# Side-chain edits in a minibinder for a bacterial Clan AA aspartic protease

Target, a bacterial Clan AA aspartic protease: MVTEPATVNWRSYVGRFSVEFDIANHEDVVQAKKGHISLEQVRRARISGVVDTGATRLVLPASVVASLGLPESGQVTVRMADGRRETKTIVSDAQVEIQGRSSVLTAVVEPGRSDALIGAIVLEELDFVPDCTAQTLVPRDPRGIFAELD

Starting minibinder: MIVKARLYDKNDKYVETKDAELIEDSPDGYIEAYVNMEKNIKMFVSIPNTSPGRSTTLYFAGKKYRVEIID

Structure prediction before any mutation:
């Protein structure tokens, strides 16, 4: 029997690959630029994150949030996989860098995770598209143009 | 290069040894490394060459450690 690859939903398949990326406390970065701390004192980490276009937001392990000192900025109610509703903390000042592109984002804190979750807003903010064949994030514009300004 | 990172708690008692990825070891600058604190989480450390014992403070998961890079 011949299986037809064209029937595979690449978005379902792609939502399970991981990338490694850098994350820093943006407040530390600002303080370093002002000369109040050295660049070496900026709290930062390199972490693995699952690319999942079915998720909306950046999700971070609680250990990463605590290690970087990311400030709490609010709460959201989320529906868990088992149908329960839980309140989750939102943090700010997560300076994310993936493959040379960076932005400062908010993130949902997930105490039970050991890796990050890279949701659709992250990909849109950095203008990436998942590539299921290469299992990588690629620029939306194949020429690498991040944005066009009129 | 993979090296070892020895962790000591806030009371300076040995906790464990982790792998670390050595990024730079400059005689006149800094030792820079990513310490593999968990499978998917590497924490950046920078140790000025003036620091005794090639060690510095590492905060991870709300806890303070002294980390020593062992080449």
């Amino acid at each position: 029997m011949v299986t037809e690859p064209a029937t595979v939903n690449w978005r379902s398949y792609v939502g399970r690959f991981s990338v490694e990326f850098d994350i820093a406390n943006h407040e530390d970065v600002v303080q370093a630029k002002k000369g109040h701390i050295s660049l070496e004192q900026v709290r930062r980490a390199r972490i693995s994150g699952v690319v999942d276009t079915g998720a909306t937001r950046l999700v971070l392990p609680a250990s990463v949030v605590a290690s970087l000192g990311l400030p709490e900025s609010g709460q959201v109610t989320v529906r868990m996989a088992d149908g329960r509703r839980e309140t989750k903390t939102i943090v700010s000042d997560a300076q994310v860098e993936i493959q040379g592109r960076s932005s400062v984002l908010t993130a949902v804190v997930e105490p039970g995770r050991s890796d990050a979750l890279i949701g659709a807003i992250v990909l849109e903010e950095l203008d990436f598209v998942p590539d299921c064949t290469a299992q990588t994030l690629v620029p939306r514009d194949p020429r690498g143009i991040f944005a066009e300004l009129d | 290069m993979i090296v070892k990172a020895r962790l000591y708690d806030k009371n300076d008692k040995y906790v464990e040894t982790k792998d670390a990825e050595l990024i730079e070891d400059s005689p006149d600058g800094y030792i820079e490394a990513y310490v593999n604190m968990e499978k998917n989480i590497k924490m950046f450390v920078s140790i000025p060459n003036t620091s005794p014992g090639r060690s510095t403070t590492l905060y991870f998961a709300g806890k303070k450690y002294r980390v020593e890079i062992i080449d």

All structures and binding outcomes described here were computed, not measured.

## Asn40Asp

The binder's Asn40Asp mutant was predicted to bind less tightly than the starting design, which remained the current lead. Both loop residues made a backbone hydrogen bond with target Ser48 and lay against target Asp115. Aspartate placed a negative charge beside that acid, which probably cost more than a new hydrogen bond from binder Tyr34 to target Asp22 returned.

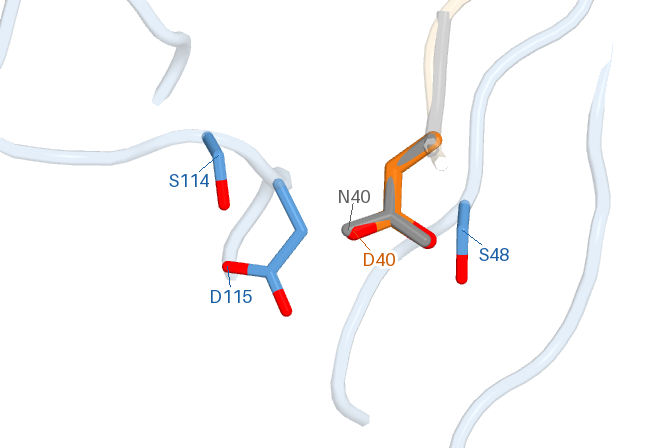
Asn40Asp near target Ser48, Ser114 and Asp115, with the old side chain gray, the new one orange and target residues blue. Each close-up shows one of several predicted models, with close polar atoms joined by dashes; the description keeps to bonds found in a majority of the models.

## Phe44Ile

The Phe44Ile variant was expected to bind more avidly and became the current lead. Isoleucine kept this strand position's backbone hydrogen bond to target Arg44 and extended its packing to target Ala45. Binder Glu32 and Ser46 also gained a salt bridge and a hydrogen bond, respectively, to Arg44, while Glu32 was no longer close to the like-charged target Glu40. A compact, β-branched side chain may have seated the paired strands better.

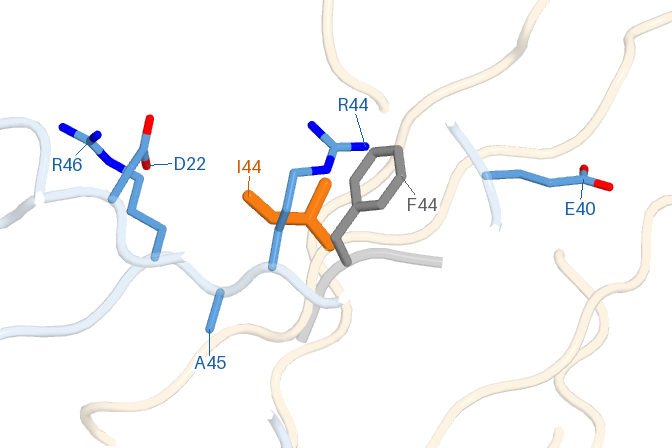
Phe44Ile with target Asp22, Glu40, Arg44, Ala45 and Arg46.

## Glu32Gln

Glu32Gln raised predicted affinity greatly and was carried forward. The neutral amide gave up the salt bridge to target Arg44, only grazing that residue and target Leu39. Meanwhile, binder Tyr30 and Ser46 shifted from target Glu40 to Leu39, where binder Pro27 joined them. This nonpolar packing was plausibly worth more than the ion pair.

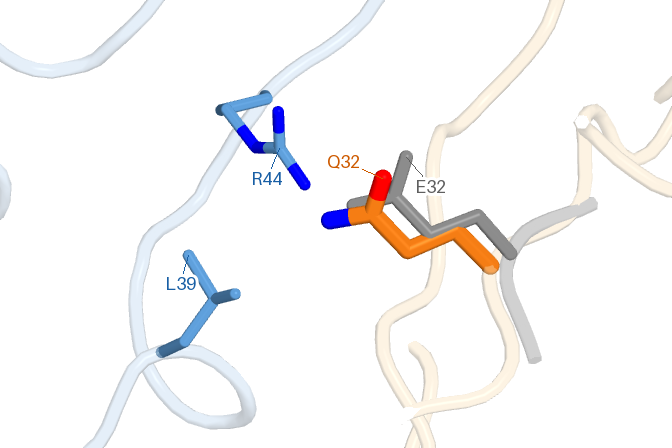
Glu32Gln with target Leu39 and Arg44.

## Phe60Tyr

Phe60Tyr appeared to have no effect on modelled binding and was not kept. Either ring merely brushed target Ser63 and Ser67, and the added hydroxyl found no partner on the target.

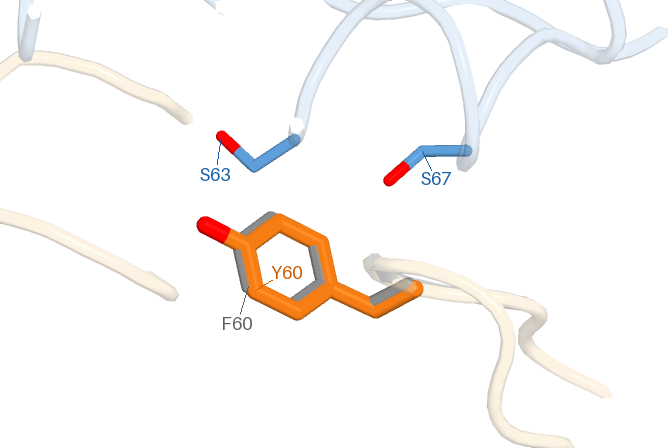
Phe60Tyr with target Ser63 and Ser67.

## Tyr30Val/Ala61Leu

The Tyr30Val/Ala61Leu mutant was predicted to bind far more loosely than the current lead and was dropped. Before the edits, binder Tyr30 rested on target Leu39, while binder Ala61 met target Ser63 and hydrogen-bonded through its backbone to target Ser67. The mutant could not be placed reliably on the target, so its contacts were unknown, and this pair alone could not apportion the loss.

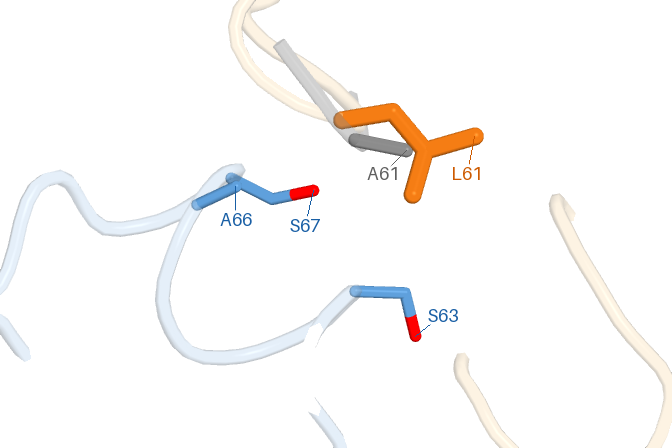
Ala61Leu with target Ser63, Ala66 and Ser67.

## Ile44Pro

The Ile44Pro variant was expected to bind much less avidly and was set aside. Proline still touched target Arg44 but lost the backbone hydrogen bond to it and the contact with target Ala45. Binder Pro27 and Tyr30 also left target Leu39, and binder Met43 left target Ser67. Lacking an amide hydrogen, proline probably broke the strand pairing that positioned these groups.

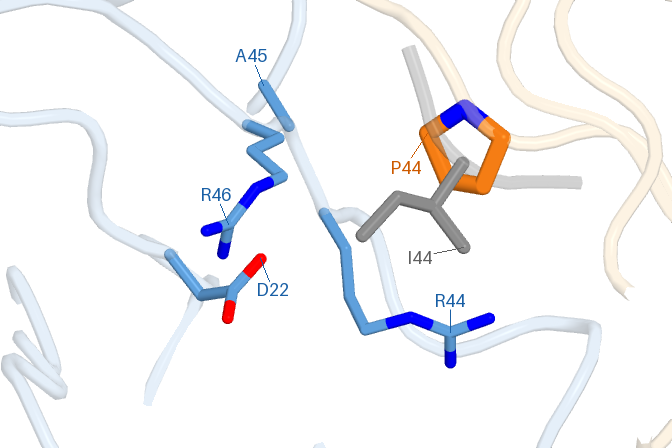
Ile44Pro with target Asp22, Arg44, Ala45 and Arg46.

## Ala61Leu

Ala61Leu on its own lowered predicted affinity sharply and was not retained. Leucine preserved alanine's contacts with target Ser63 and Ser67, and binder Asn40 even gained a hydrogen bond to the backbone of target Ser114. The contacts did not explain the loss, although a bulky residue may have fitted poorly between this loop and the target helix.

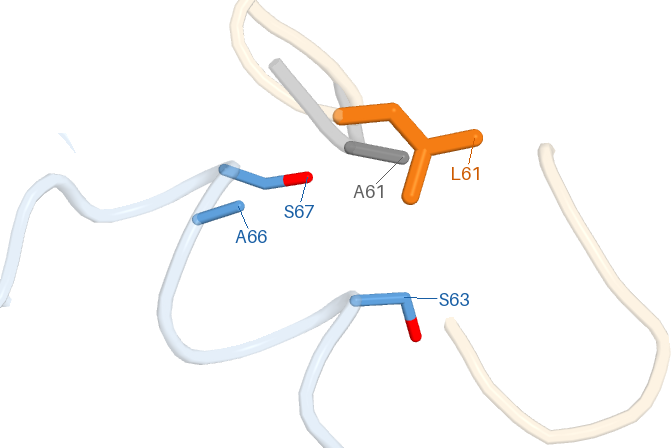
Ala61Leu with target Ser63, Ala66 and Ser67.

## Asn40Arg

Asn40Arg appeared to impair modelled binding, so the current lead stood. Arginine kept the backbone hydrogen bond to target Ser48 and added a salt bridge to target Asp115. Since both charges had now fared worse than asparagine, repulsion could not be the whole story. The cost of partly shielding any charge from water was one possible explanation.

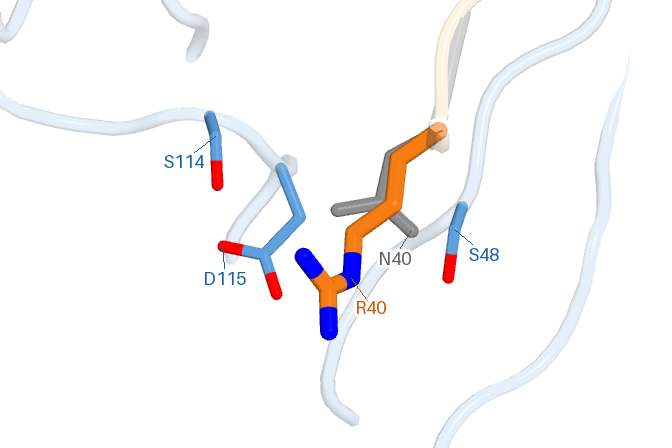
Asn40Arg with target Ser48, Ser114 and Asp115.

## Tyr30Leu

The Tyr30Leu mutant was predicted to be a far looser binder and was discarded. Tyrosine had lain against target Leu39, whereas leucine only skimmed target Glu40. Binder Pro27 and Ser46 lost Leu39 too, Ser46 returning to Glu40, and binder Thr56 lost its hydrogen bond to Glu40. The broad aromatic ring seemed to organize this patch in a way that an aliphatic chain could not.

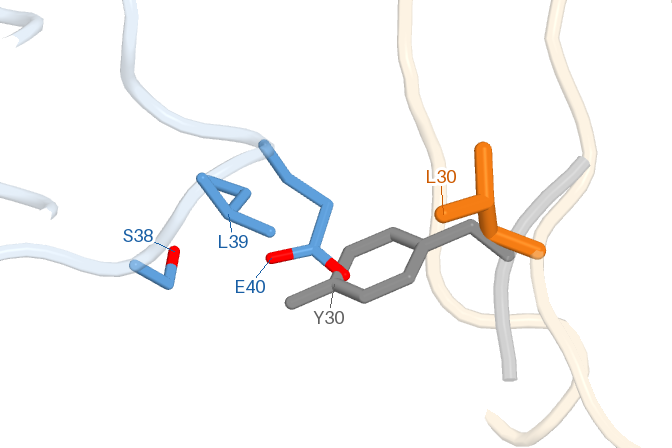
Tyr30Leu with target Ser38, Leu39 and Glu40.

## Asp28Pro/Tyr59Asn

The Asp28Pro/Tyr59Asn variant was expected to bind more avidly and became the current lead. Binder position 28 made no lasting target contact before or after, and position 59 stayed in glancing contact with target Ser67, leaving the gain unexplained. Proline may have stiffened its loop, but neither edit was tested alone.

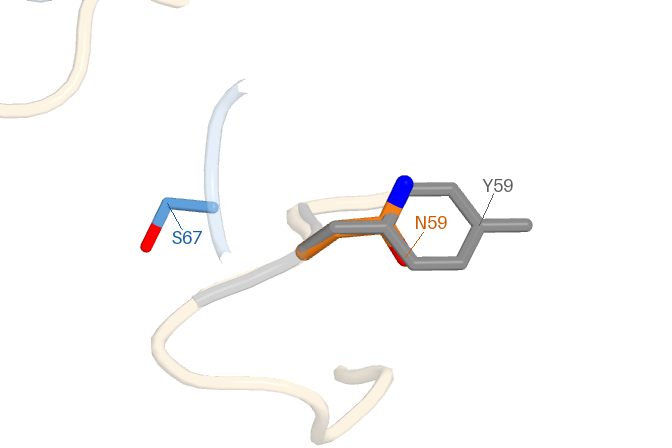
Tyr59Asn with target Ser67.

## Ser46Gln/Ala61Lys

Ser46Gln/Ala61Lys lowered predicted affinity and was not carried forward. Glutamine kept serine's contact with target Leu39 and made hydrogen bonds to that residue's backbone and to target Arg44. Lysine retained alanine's contacts with target Ser63 and Ser67. Bulk at binder position 61 was a suspect, given the leucine result, but the two effects could not be separated.

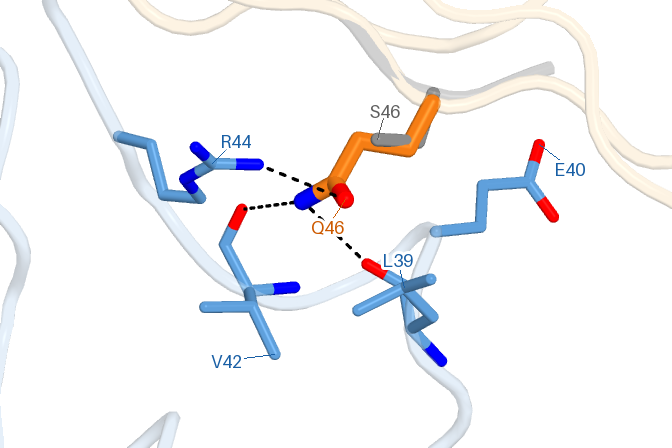
Ser46Gln with target Leu39, Glu40, Val42 and Arg44.

## Asn40Ser

Asn40Ser appeared to leave modelled binding unchanged, and asparagine was retained. Serine no longer nestled against target Ser48 but kept the backbone hydrogen bond to it and the contact with target Asp115. This suggested that the position worked mainly through its backbone and accepted a small, neutral side chain.

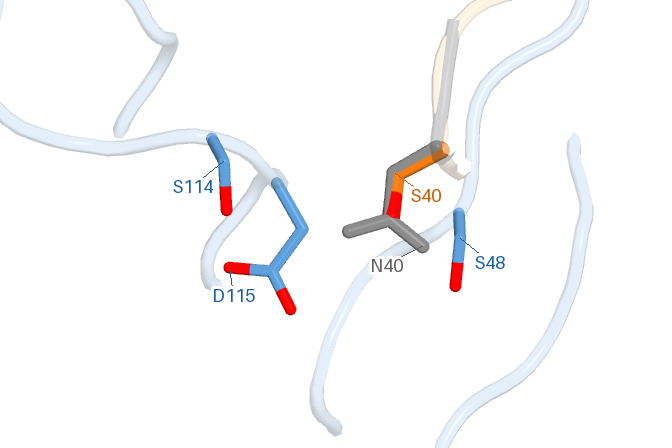
Asn40Ser with target Ser48, Ser114 and Asp115.

## Asn59Gln

The Asn59Gln mutant was predicted to be on par with the current lead and did not replace it. Where asparagine had brushed target Ser67, the longer amide hydrogen-bonded to the backbone of target Ala66. That bond may simply have replaced an equally good one with water.

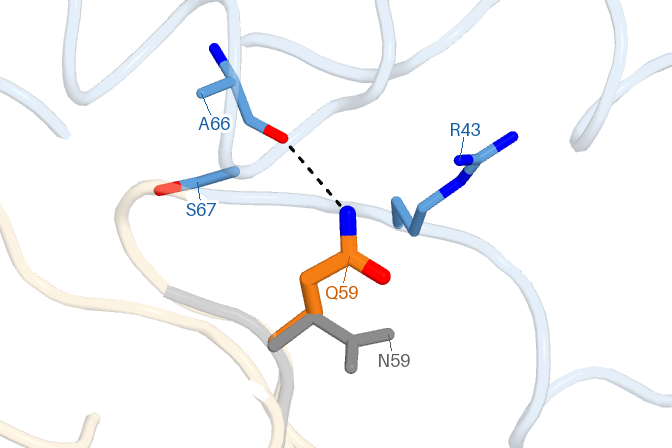
Asn59Gln with target Arg43, Ala66 and Ser67.

## Tyr34Gln

The Tyr34Gln variant was expected to bind about as well as the current lead and was not adopted. Tyrosine had leaned on target Arg46, which glutamine scarcely reached. Unlike the ring at binder position 30, this one seemed dispensable.

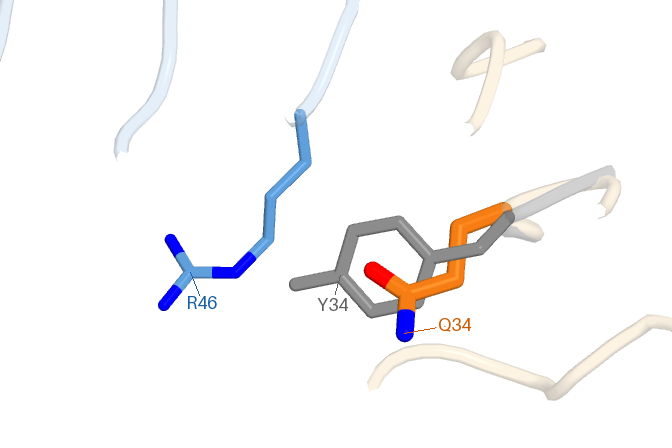
Tyr34Gln with target Arg46.

## Ile41Val

Ile41Val kept predicted affinity unchanged, and isoleucine stayed. Both residues fitted against target Ile47 and Val64, and with valine, binder Asn40 also touched target Ser114. Either β-branched side chain apparently satisfied this hydrophobic site.

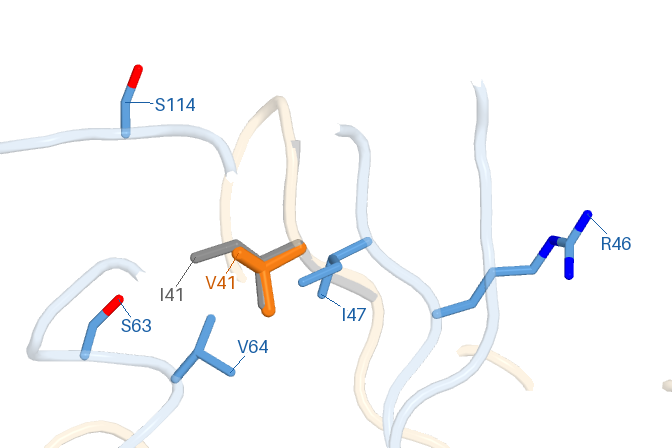
Ile41Val with target Arg46, Ile47, Ser63, Val64 and Ser114.

## Glu38Met

Glu38Met appeared to make no difference to modelled binding and was not kept. Glutamate had only grazed target Ser63, and methionine made no persistent contact, consistent with a position at the edge of the interface.

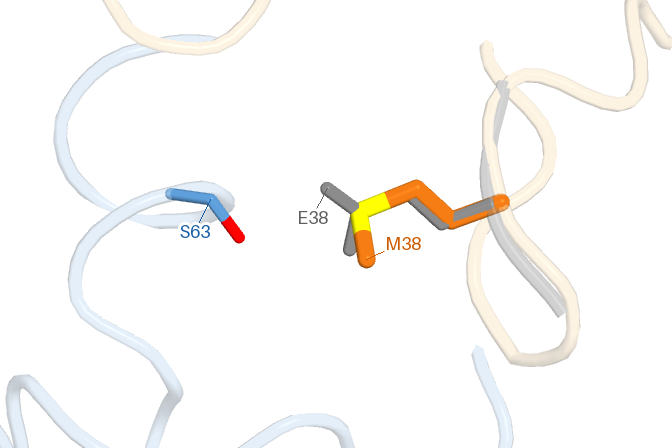
Glu38Met with target Ser63.

## The final design

The best design carried Asp28Pro/Glu32Gln/Phe44Ile/Tyr59Asn. It had a confidently modelled interface and was predicted to bind far better than the starting design.

Final sequence: MIVKARLYDKNDKYVETKDAELIEDSPPGYIQAYVNMEKNIKMIVSIPNTSPGRSTTLNFAGKKYRVEIID

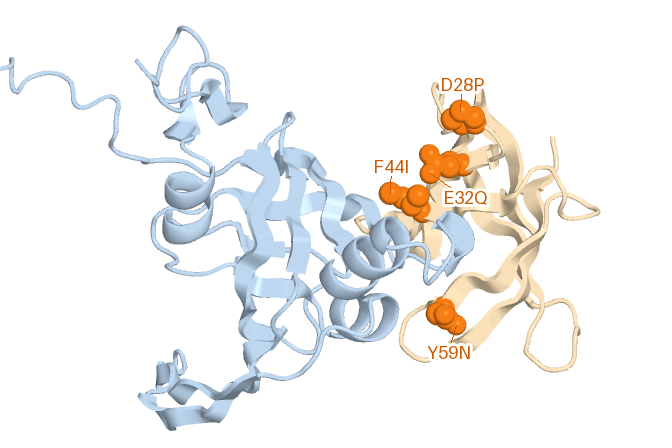
The final complex, with the target pale blue, the binder pale orange and side chains that differ from the start as orange spheres.

## What the target wants from a binder

The predictions favored a paired strand at the center, with the backbones of binder residues 40, 42 and 44 hydrogen-bonded to target Ser48, Arg46 and Arg44. Along it, they favored a small neutral residue at 40, isoleucine or valine at 41 against target Ile47 and Val64, and isoleucine at 44. Binder Lys42 formed a salt bridge with target Glu20, and binder Met43 contacted target Ala45 and Ser67, though neither was varied.

On one flank, they favored binder Tyr30 against target Leu39, supported by binder Pro27 and Ser46, with neutral glutamine at 32. On the other, they favored alanine at binder position 61 beside target Ser63 and Ser67. Binder positions 34, 38 and 60 tolerated the edits tried.

The features to avoid, by these predictions, were proline at binder position 44, either charge at 40, loss of the ring at 30 and bulk at 61. An extra salt bridge or hydrogen bond was no guarantee of tighter predicted binding.